# Designing a minibinder against a nucleotidyltransferase domain protein

A tryptophan sits in the middle of a helical patch on our target, a polymerase beta nucleotidyltransferase domain-containing protein. Its broad indole ring has aromatic, polar and charged neighbours, and a 69-residue minibinder lies across them. The structures and binding outcomes here all come from a model's predictions of the interface, not from measurement.

Target sequence: MNMKYNLPDRVLRELSSFARKYSVMKIVLFGSRARGTNTERSDIDIAVYGGEFDQFYWEVKENIHSLLMFDIIQADAAISDELKQEIEKDGVTIYEKT

Starting binder: QKTFEEELDEIIEERLNGGSLKTFIEKLMELKKKNPKLAKKYGPQKIYTRYLRKKRKRKKRKKKKKKKQ

This is the structural model for those sequences.
């Protein structure tokens, strides 16, 4: 199993597939998994830019093949300055539309 | 007339009764278009929390019904 970005390969592929389906521009991993301080049970924290956010959100929540909790943030909406700094400092882009 | 919350709950119940995810999302988007101010107040996380609460209640009700049989 591929553990790139501290995520299973299947999760990475499915997030990318859902992102393409709903025209998402970029997904950035943040939080403990981006910092490498996570456990195997840690939430998956992603910031999502552009696209049809609500559709992407529900697709992930209902259909992703993972038992982990996804914390999905609409990053091009209003978010706190603290969260913006965390994403900028520690964030790892895991999907970007070419 | 039905409130936003009443329509939302009906959409959730339909999903839990076996309706498709596609239909669920379409109805949610339609409801949010009809009520833009309330849609802004009810972000996806709040709707998901409400969905999970109803899903848990439904499981408890089915479990109790099976025990009575």
């Amino acid at each position: 199993m591929n553990m790139k970005y501290n995520l299973p390969d299947r999760v990475l592929r499915e997030l990318s597939s859902f992102a393409r389906k709903y025209s998402v521009m970029k997904i950035v991993l943040f939080g403990s998994r981006a910092r490498g301080t996570n456990t195997e049970r840690s939430d998956i924290d992603i910031a999502v830019y552009g696209g049809e956010f609500d559709q992407f959100y529900w697709e992930v929540k209902e259909n992703i093949h993972s038992l982990l909790m996804f914390d999905i943030i609409q990053a091009d909406a209003a978010i706190s300055d603290e969260l913006k700094q965390e994403i900028e400092k520690d964030g790892v882009t895991i999907y970007e539309k070419t | 007339q039905k409130t936003f919350e009443e329509e939302l709950d009906e959409i959730i119940e339909e999903r839990l009764n076996g309706g498709s995810l596609k239909t669920f999302i379409e109805k949610l988007m339609e409801l949010k278009k009809k009520n833009p101010k309330l849609a802004k107040k009810y972000g996806p996380q709040k709707i998901y929390t409400r969905y999970l609460r109803k899903k848990r209640k439904r499981k408890k009700r089915k479990k109790k019904k099976k025990k009575k049989q």

The tryptophan is the target's Trp58. From the binder's second helix, Phe24, Ile25 and Leu28 rest against it, joined by Tyr48 and Tyr51 from the fourth. On either side, binder Lys32 forms a salt bridge with target Asp54, and binder Arg15 forms one with target Glu62. Each trial mutates the working design, meaning the highest-ranked sequence so far.

Trial 1. Q: What does R15N/F24V/Y48N do to the starting binder? A: Predicted affinity is far lower, and the mutations are dropped. Originally, Arg15 pairs with target Glu62, Phe24 touches target Trp58, and Tyr48 spans target Tyr57, Trp58 and Lys61. With shorter side chains in their places, the model cannot place the binder reliably. No single mutation can be blamed.

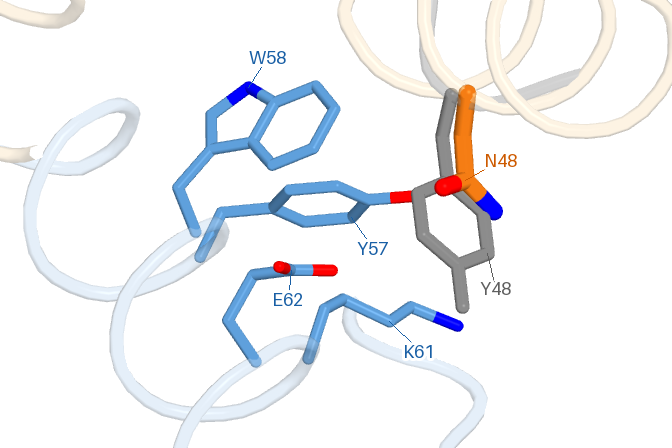
Y48N is overlaid on the earlier pose, with the old side chain gray, the new one orange, and target Tyr57, Trp58, Lys61 and Glu62 blue. In every panel, a dashed line is a polar contact in that particular model; the text counts only contacts that most of the models share.

Trial 2. Q: How does Y48I fare alone? A: It comes out far behind, so the starting binder remains the working design. Tyrosine's contacts with target Tyr57, Trp58 and Lys61 give way to an uncertain binding arrangement. Isoleucine is hydrophobic but short and branched, which suggests that this spot needs the reach or flat face of a ring.

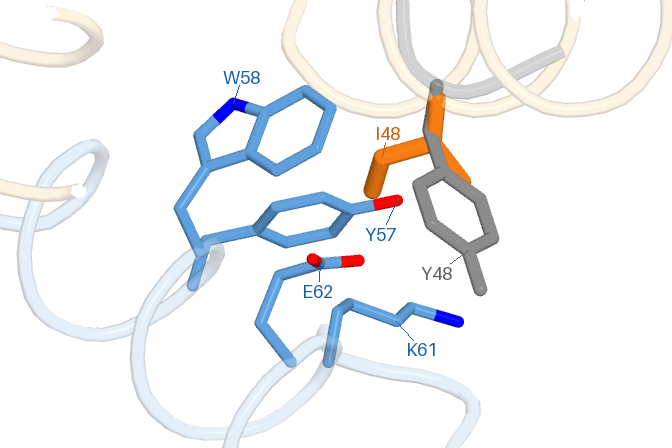
Y48I is laid onto the earlier pose beside target Tyr57, Trp58, Lys61 and Glu62.

Trial 3. Q: What follows from F24N/I25M/K57A? A: The variant is more likely to bind, by the model, and becomes the working design. Asn24 only grazes target Trp58, where phenylalanine made fuller contact. Met25 keeps isoleucine's contacts with target Gln55 and Trp58 and also reaches Asp54, while binder position 57 stays off the interface.

Elsewhere, binder Leu21 now meets Trp58, Pro44 meets Asp54, and Tyr48 gains a hydrogen bond to target Glu62. Flexible methionine may let the helices settle differently, but its contribution is not isolated.

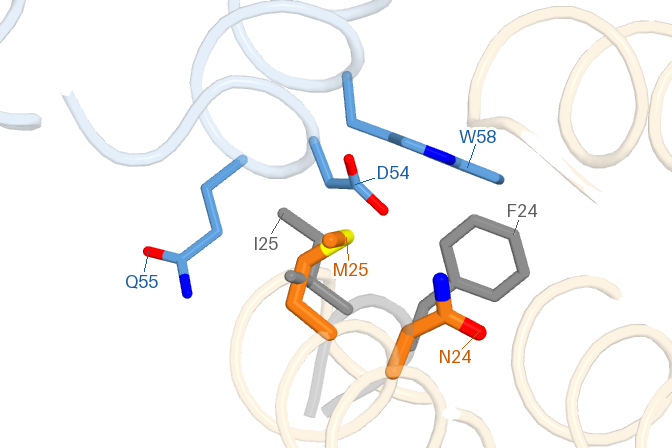
I25M and F24N appear with target Asp54, Gln55 and Trp58.

Trial 4. Q: What about M29R/K32Y, further along the second helix? A: Predicted affinity falls sharply, and neither mutation is kept. In the working design, Met29 lies against target Asp54 while Lys32 pairs with its negative charge. The variant has no dependable placement. Tyrosine cannot form that salt bridge, a plausible cost, though arginine may also fit poorly.

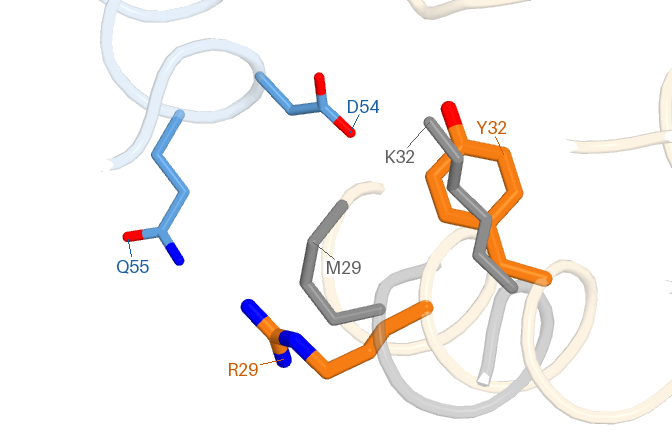
M29R and K32Y are shown near target Asp54 and Gln55.

Trial 5. Q: How does the fourth helix take Y51K? A: This variant lands far behind in the prediction and is set aside. Tyr51 leans on target Trp58, and with lysine there the model finds no convincing way to seat the binder. The ring's packing may matter in this particular sequence, although no reliable new contacts are available to check that idea.

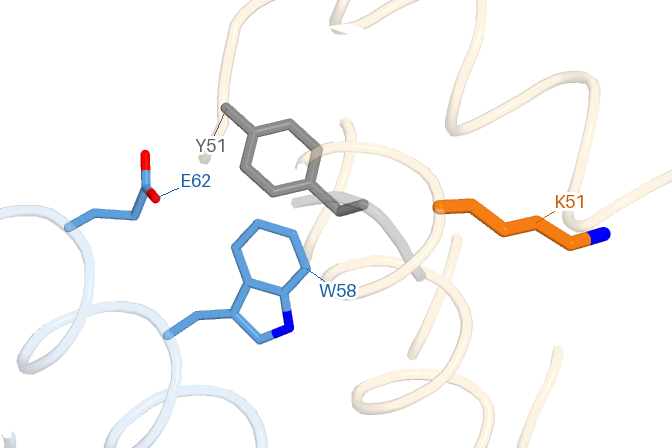
Y51K is superimposed on the earlier pose with target Trp58 and Glu62.

Trial 6. Q: What is the effect of Q45F? A: By the model, binding is much less likely, so Gln45 stays. This fourth-helix glutamine sits against target Tyr57. Phenylalanine could in principle stack with that ring, yet the whole pose becomes doubtful. A rigid, nonpolar side chain may be a poor substitute for a flexible, polar one here.

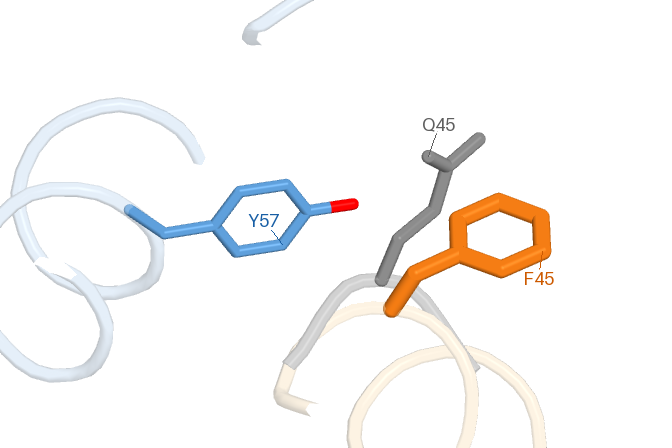
Q45F is drawn next to target Tyr57.

Trial 7. Q: Where does E30A leave the binder? A: It comes out ahead in the prediction and is carried forward. Neither glutamate nor alanine makes lasting contact with the target, so the contacts do not explain the gain. Alanine favors helices and might steady the second helix, but that is conjecture.

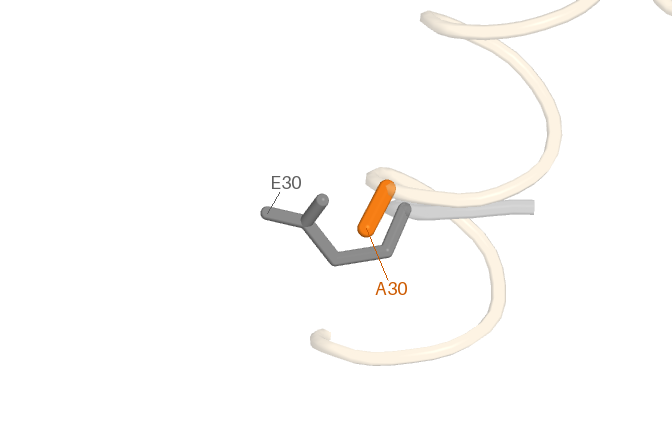
E30A is shown with no target residue close enough to draw.

Trial 8. Q: What happens with N24L/M29L? A: Predicted affinity is higher, and both leucines join the working design. Leu24 rests on target Trp58, which asparagine only brushed. Leu29 keeps methionine's contact with target Gln55 but gives up Asp54. More hydrophobic cover for the indole is one possible reason, and a better fit at position 29 is another. This trial cannot separate them.

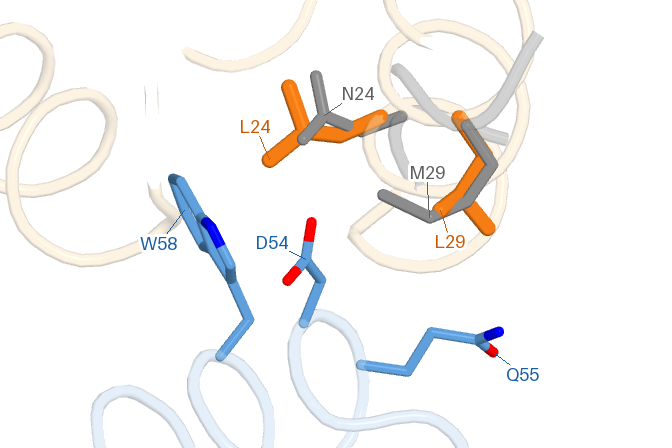
M29L and N24L appear alongside target Asp54, Gln55 and Trp58.

Trial 9. Q: What does Q69N do at the binder's last residue? A: The prediction is essentially unchanged, and the working design keeps its glutamine. Both amide side chains sit in the terminal loop without a persistent target contact, so shortening one to the other presumably matters little.

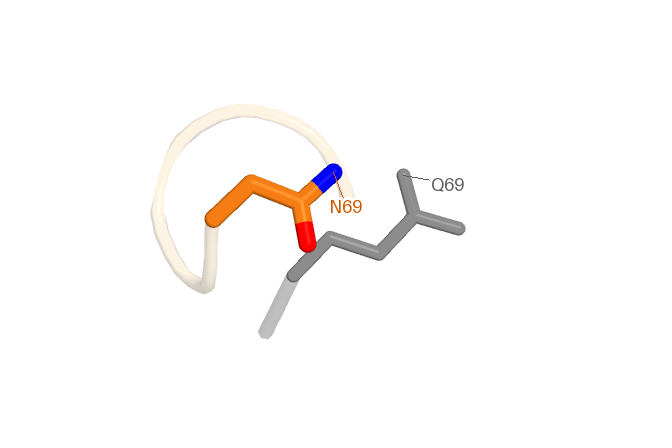
Q69N is shown with the old binder laid onto the new pose and no target residue near enough to draw.

Trial 10. Q: How does L29I/Q45E/Q69N compare? A: It finishes about level in the prediction and is not adopted. Ile29 touches target Gln55 as leucine does, Glu45 takes over glutamine's contact with target Tyr57, and residue 69 stays clear. Glutamate has nearly the shape of glutamine, so shape and polarity may count for more than charge at position 45.

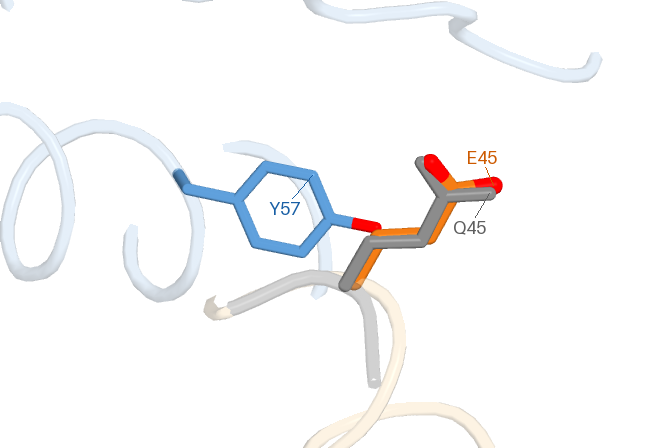
Q45E is pictured with target Tyr57.

Trial 11. Q: What comes of L24T? A: Predicted affinity holds about steady, and Leu24 stays. The smaller, more polar threonine loses leucine's contact with target Trp58 at no evident cost. That contact therefore looks dispensable, which cautions against crediting it for the gain in trial 8.

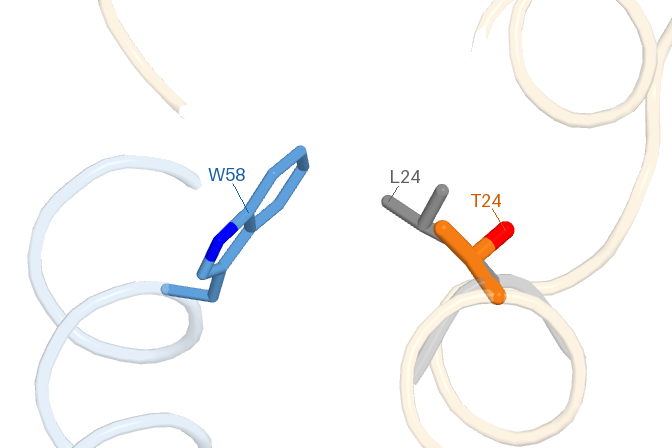
L24T is shown with target Trp58.

Trial 12. Q: What does Y51K do in the present working design? A: The variant is about as likely to bind, by the model, and is not retained. Tyr51 lies against target Trp58 and Glu62, while lysine keeps the Trp58 contact and forms a salt bridge with Glu62. Binder Ile47 also settles onto Trp58. In exchange, Met25 leaves target Asp54, and Tyr48 loses its packing and hydrogen bond with Glu62.

These changes may roughly cancel. The same mutation is very costly in trial 5, before E30A and N24L/M29L, so its predicted effect depends on the surrounding sequence.

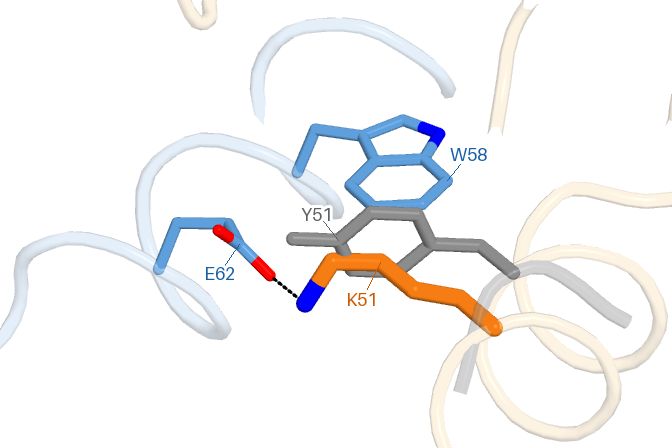
Y51K appears beside target Trp58 and Glu62.

Trial 13. Q: How does the second helix respond to L24I/K32Q? A: The pair comes out far behind in the prediction and is discarded. Ile24 lacks leucine's contact with target Trp58, neutral Gln32 loses the salt bridge to target Asp54, and binder Leu28 comes off Trp58 too. Since position 24 gives up its contact harmlessly in trial 11, the missing charge is the likelier cause, though isoleucine could disturb the helix itself.

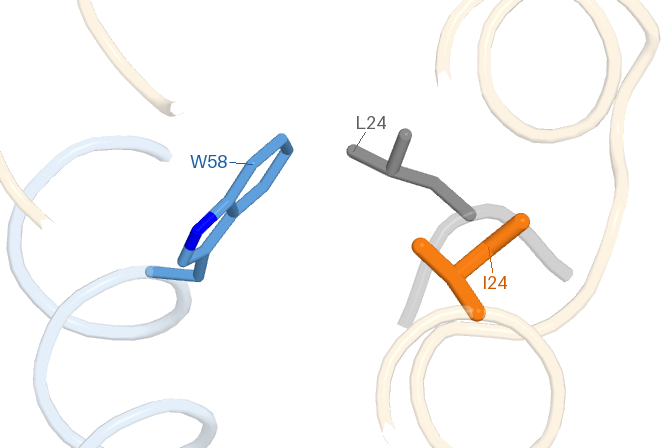
L24I is drawn with target Trp58.

Trial 14. Q: What does L29H change? A: Predicted affinity is lower, so Leu29 remains. Histidine does not hold leucine's contact with target Gln55, and neighbouring binder Leu28 loses touch with target Trp58. A stiff, polar ring probably fits this spot less well than an aliphatic chain.

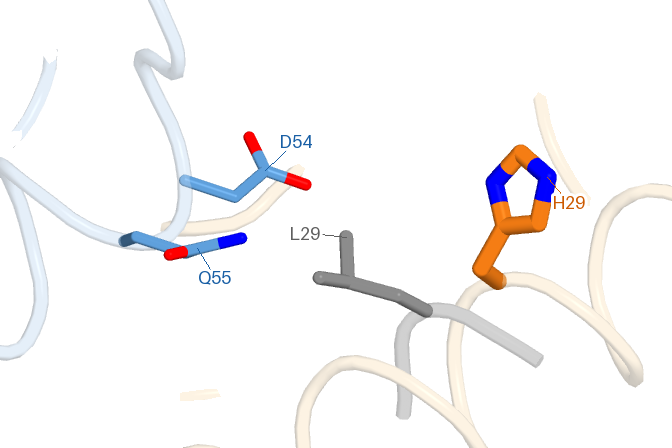
L29H is shown near target Asp54 and Gln55.

Trial 15. Q: What is the result of L29F/Q45V/I47N? A: The model finds binding far less likely, and the working design stands. Beforehand, Leu29 meets target Gln55, Gln45 meets target Tyr57, and Ile47 skims target Trp58. Afterwards, the pose is too uncertain to read. A ring at 29 and a nonpolar residue at 45 both echo earlier setbacks, but any of these mutations could be responsible.

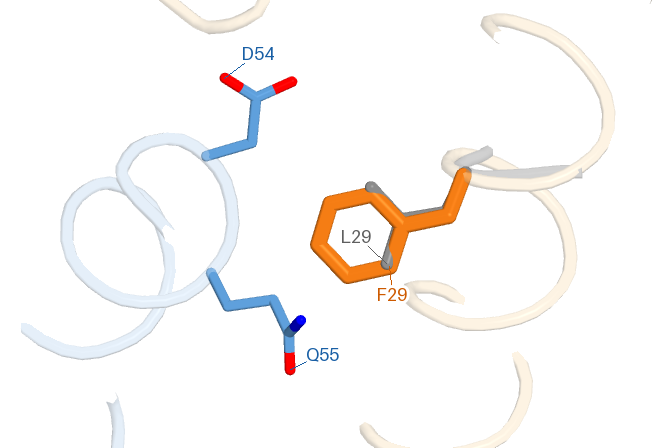
L29F is overlaid on the earlier pose with target Asp54 and Gln55.

Trial 16. Q: How does L38M/Y51K/Q69N fare? A: Predicted affinity is about the same, and the mutations are left out. Position 38 in the third helix and position 69 have no steady target partner before or after. Lys51 repeats its trade from trial 12: it keeps target Trp58 and pairs with Glu62, binder Ile47 gains Trp58, Met25 loses Asp54, and Tyr48 loses Glu62.

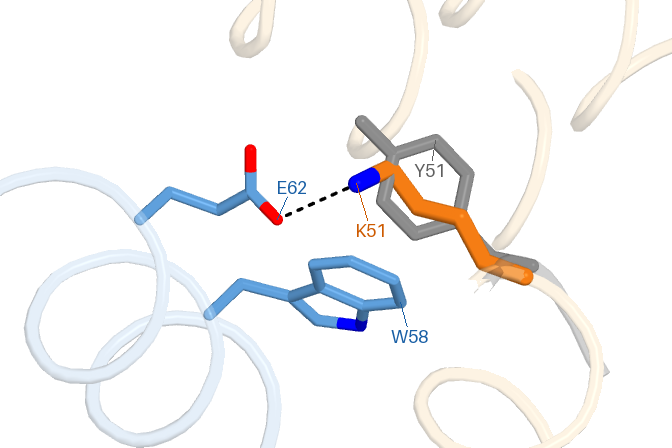
Y51K is pictured with target Trp58 and Glu62.

The best design overall is the one from trial 8, which carries F24L/I25M/M29L/E30A/K57A relative to the start. Its predicted affinity is far higher than the starting binder's, and the model is confident in its interface.

Final binder: QKTFEEELDEIIEERLNGGSLKTLMEKLLALKKKNPKLAKKYGPQKIYTRYLRKKRARKKRKKKKKKKQ

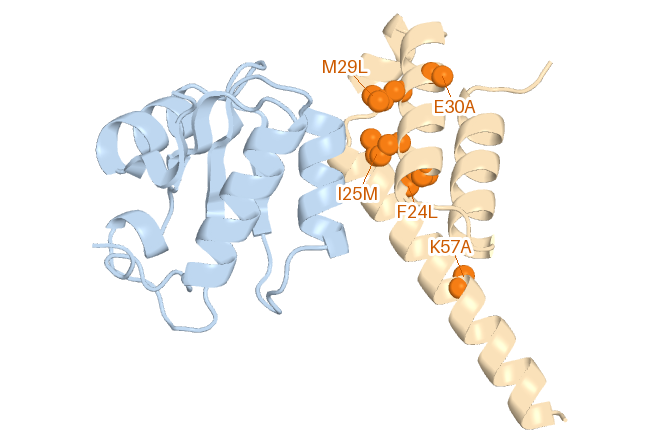
The final complex has the target in pale blue and the binder in pale orange, with side chains that differ from the start as orange spheres.

For this target, the predictions favor a hydrophobic cradle around Trp58, built from binder Leu21, Leu24, Met25, Leu28, Tyr48 and Tyr51. The case for an aromatic side chain is strongest at Tyr48, which also touches target Tyr57 and Lys61 and hydrogen-bonds to Glu62. Positive charges flank the cradle, with Lys32 facing target Asp54 and Arg15 facing Glu62, although neither is tested alone. Binder Pro44 covers target Phe53, Asp54 and Tyr57.

At the edges, the predictions favor leucine or isoleucine at binder position 29, glutamine or glutamate at 45, and alanine over glutamate at 30. Position 24 tolerates threonine, while 51 accepts lysine only in the later sequence, making tyrosine the safer choice. They argue against shrinking Tyr48, removing the charge at 32, placing a ring or arginine at 29, or putting a nonpolar side chain at 45.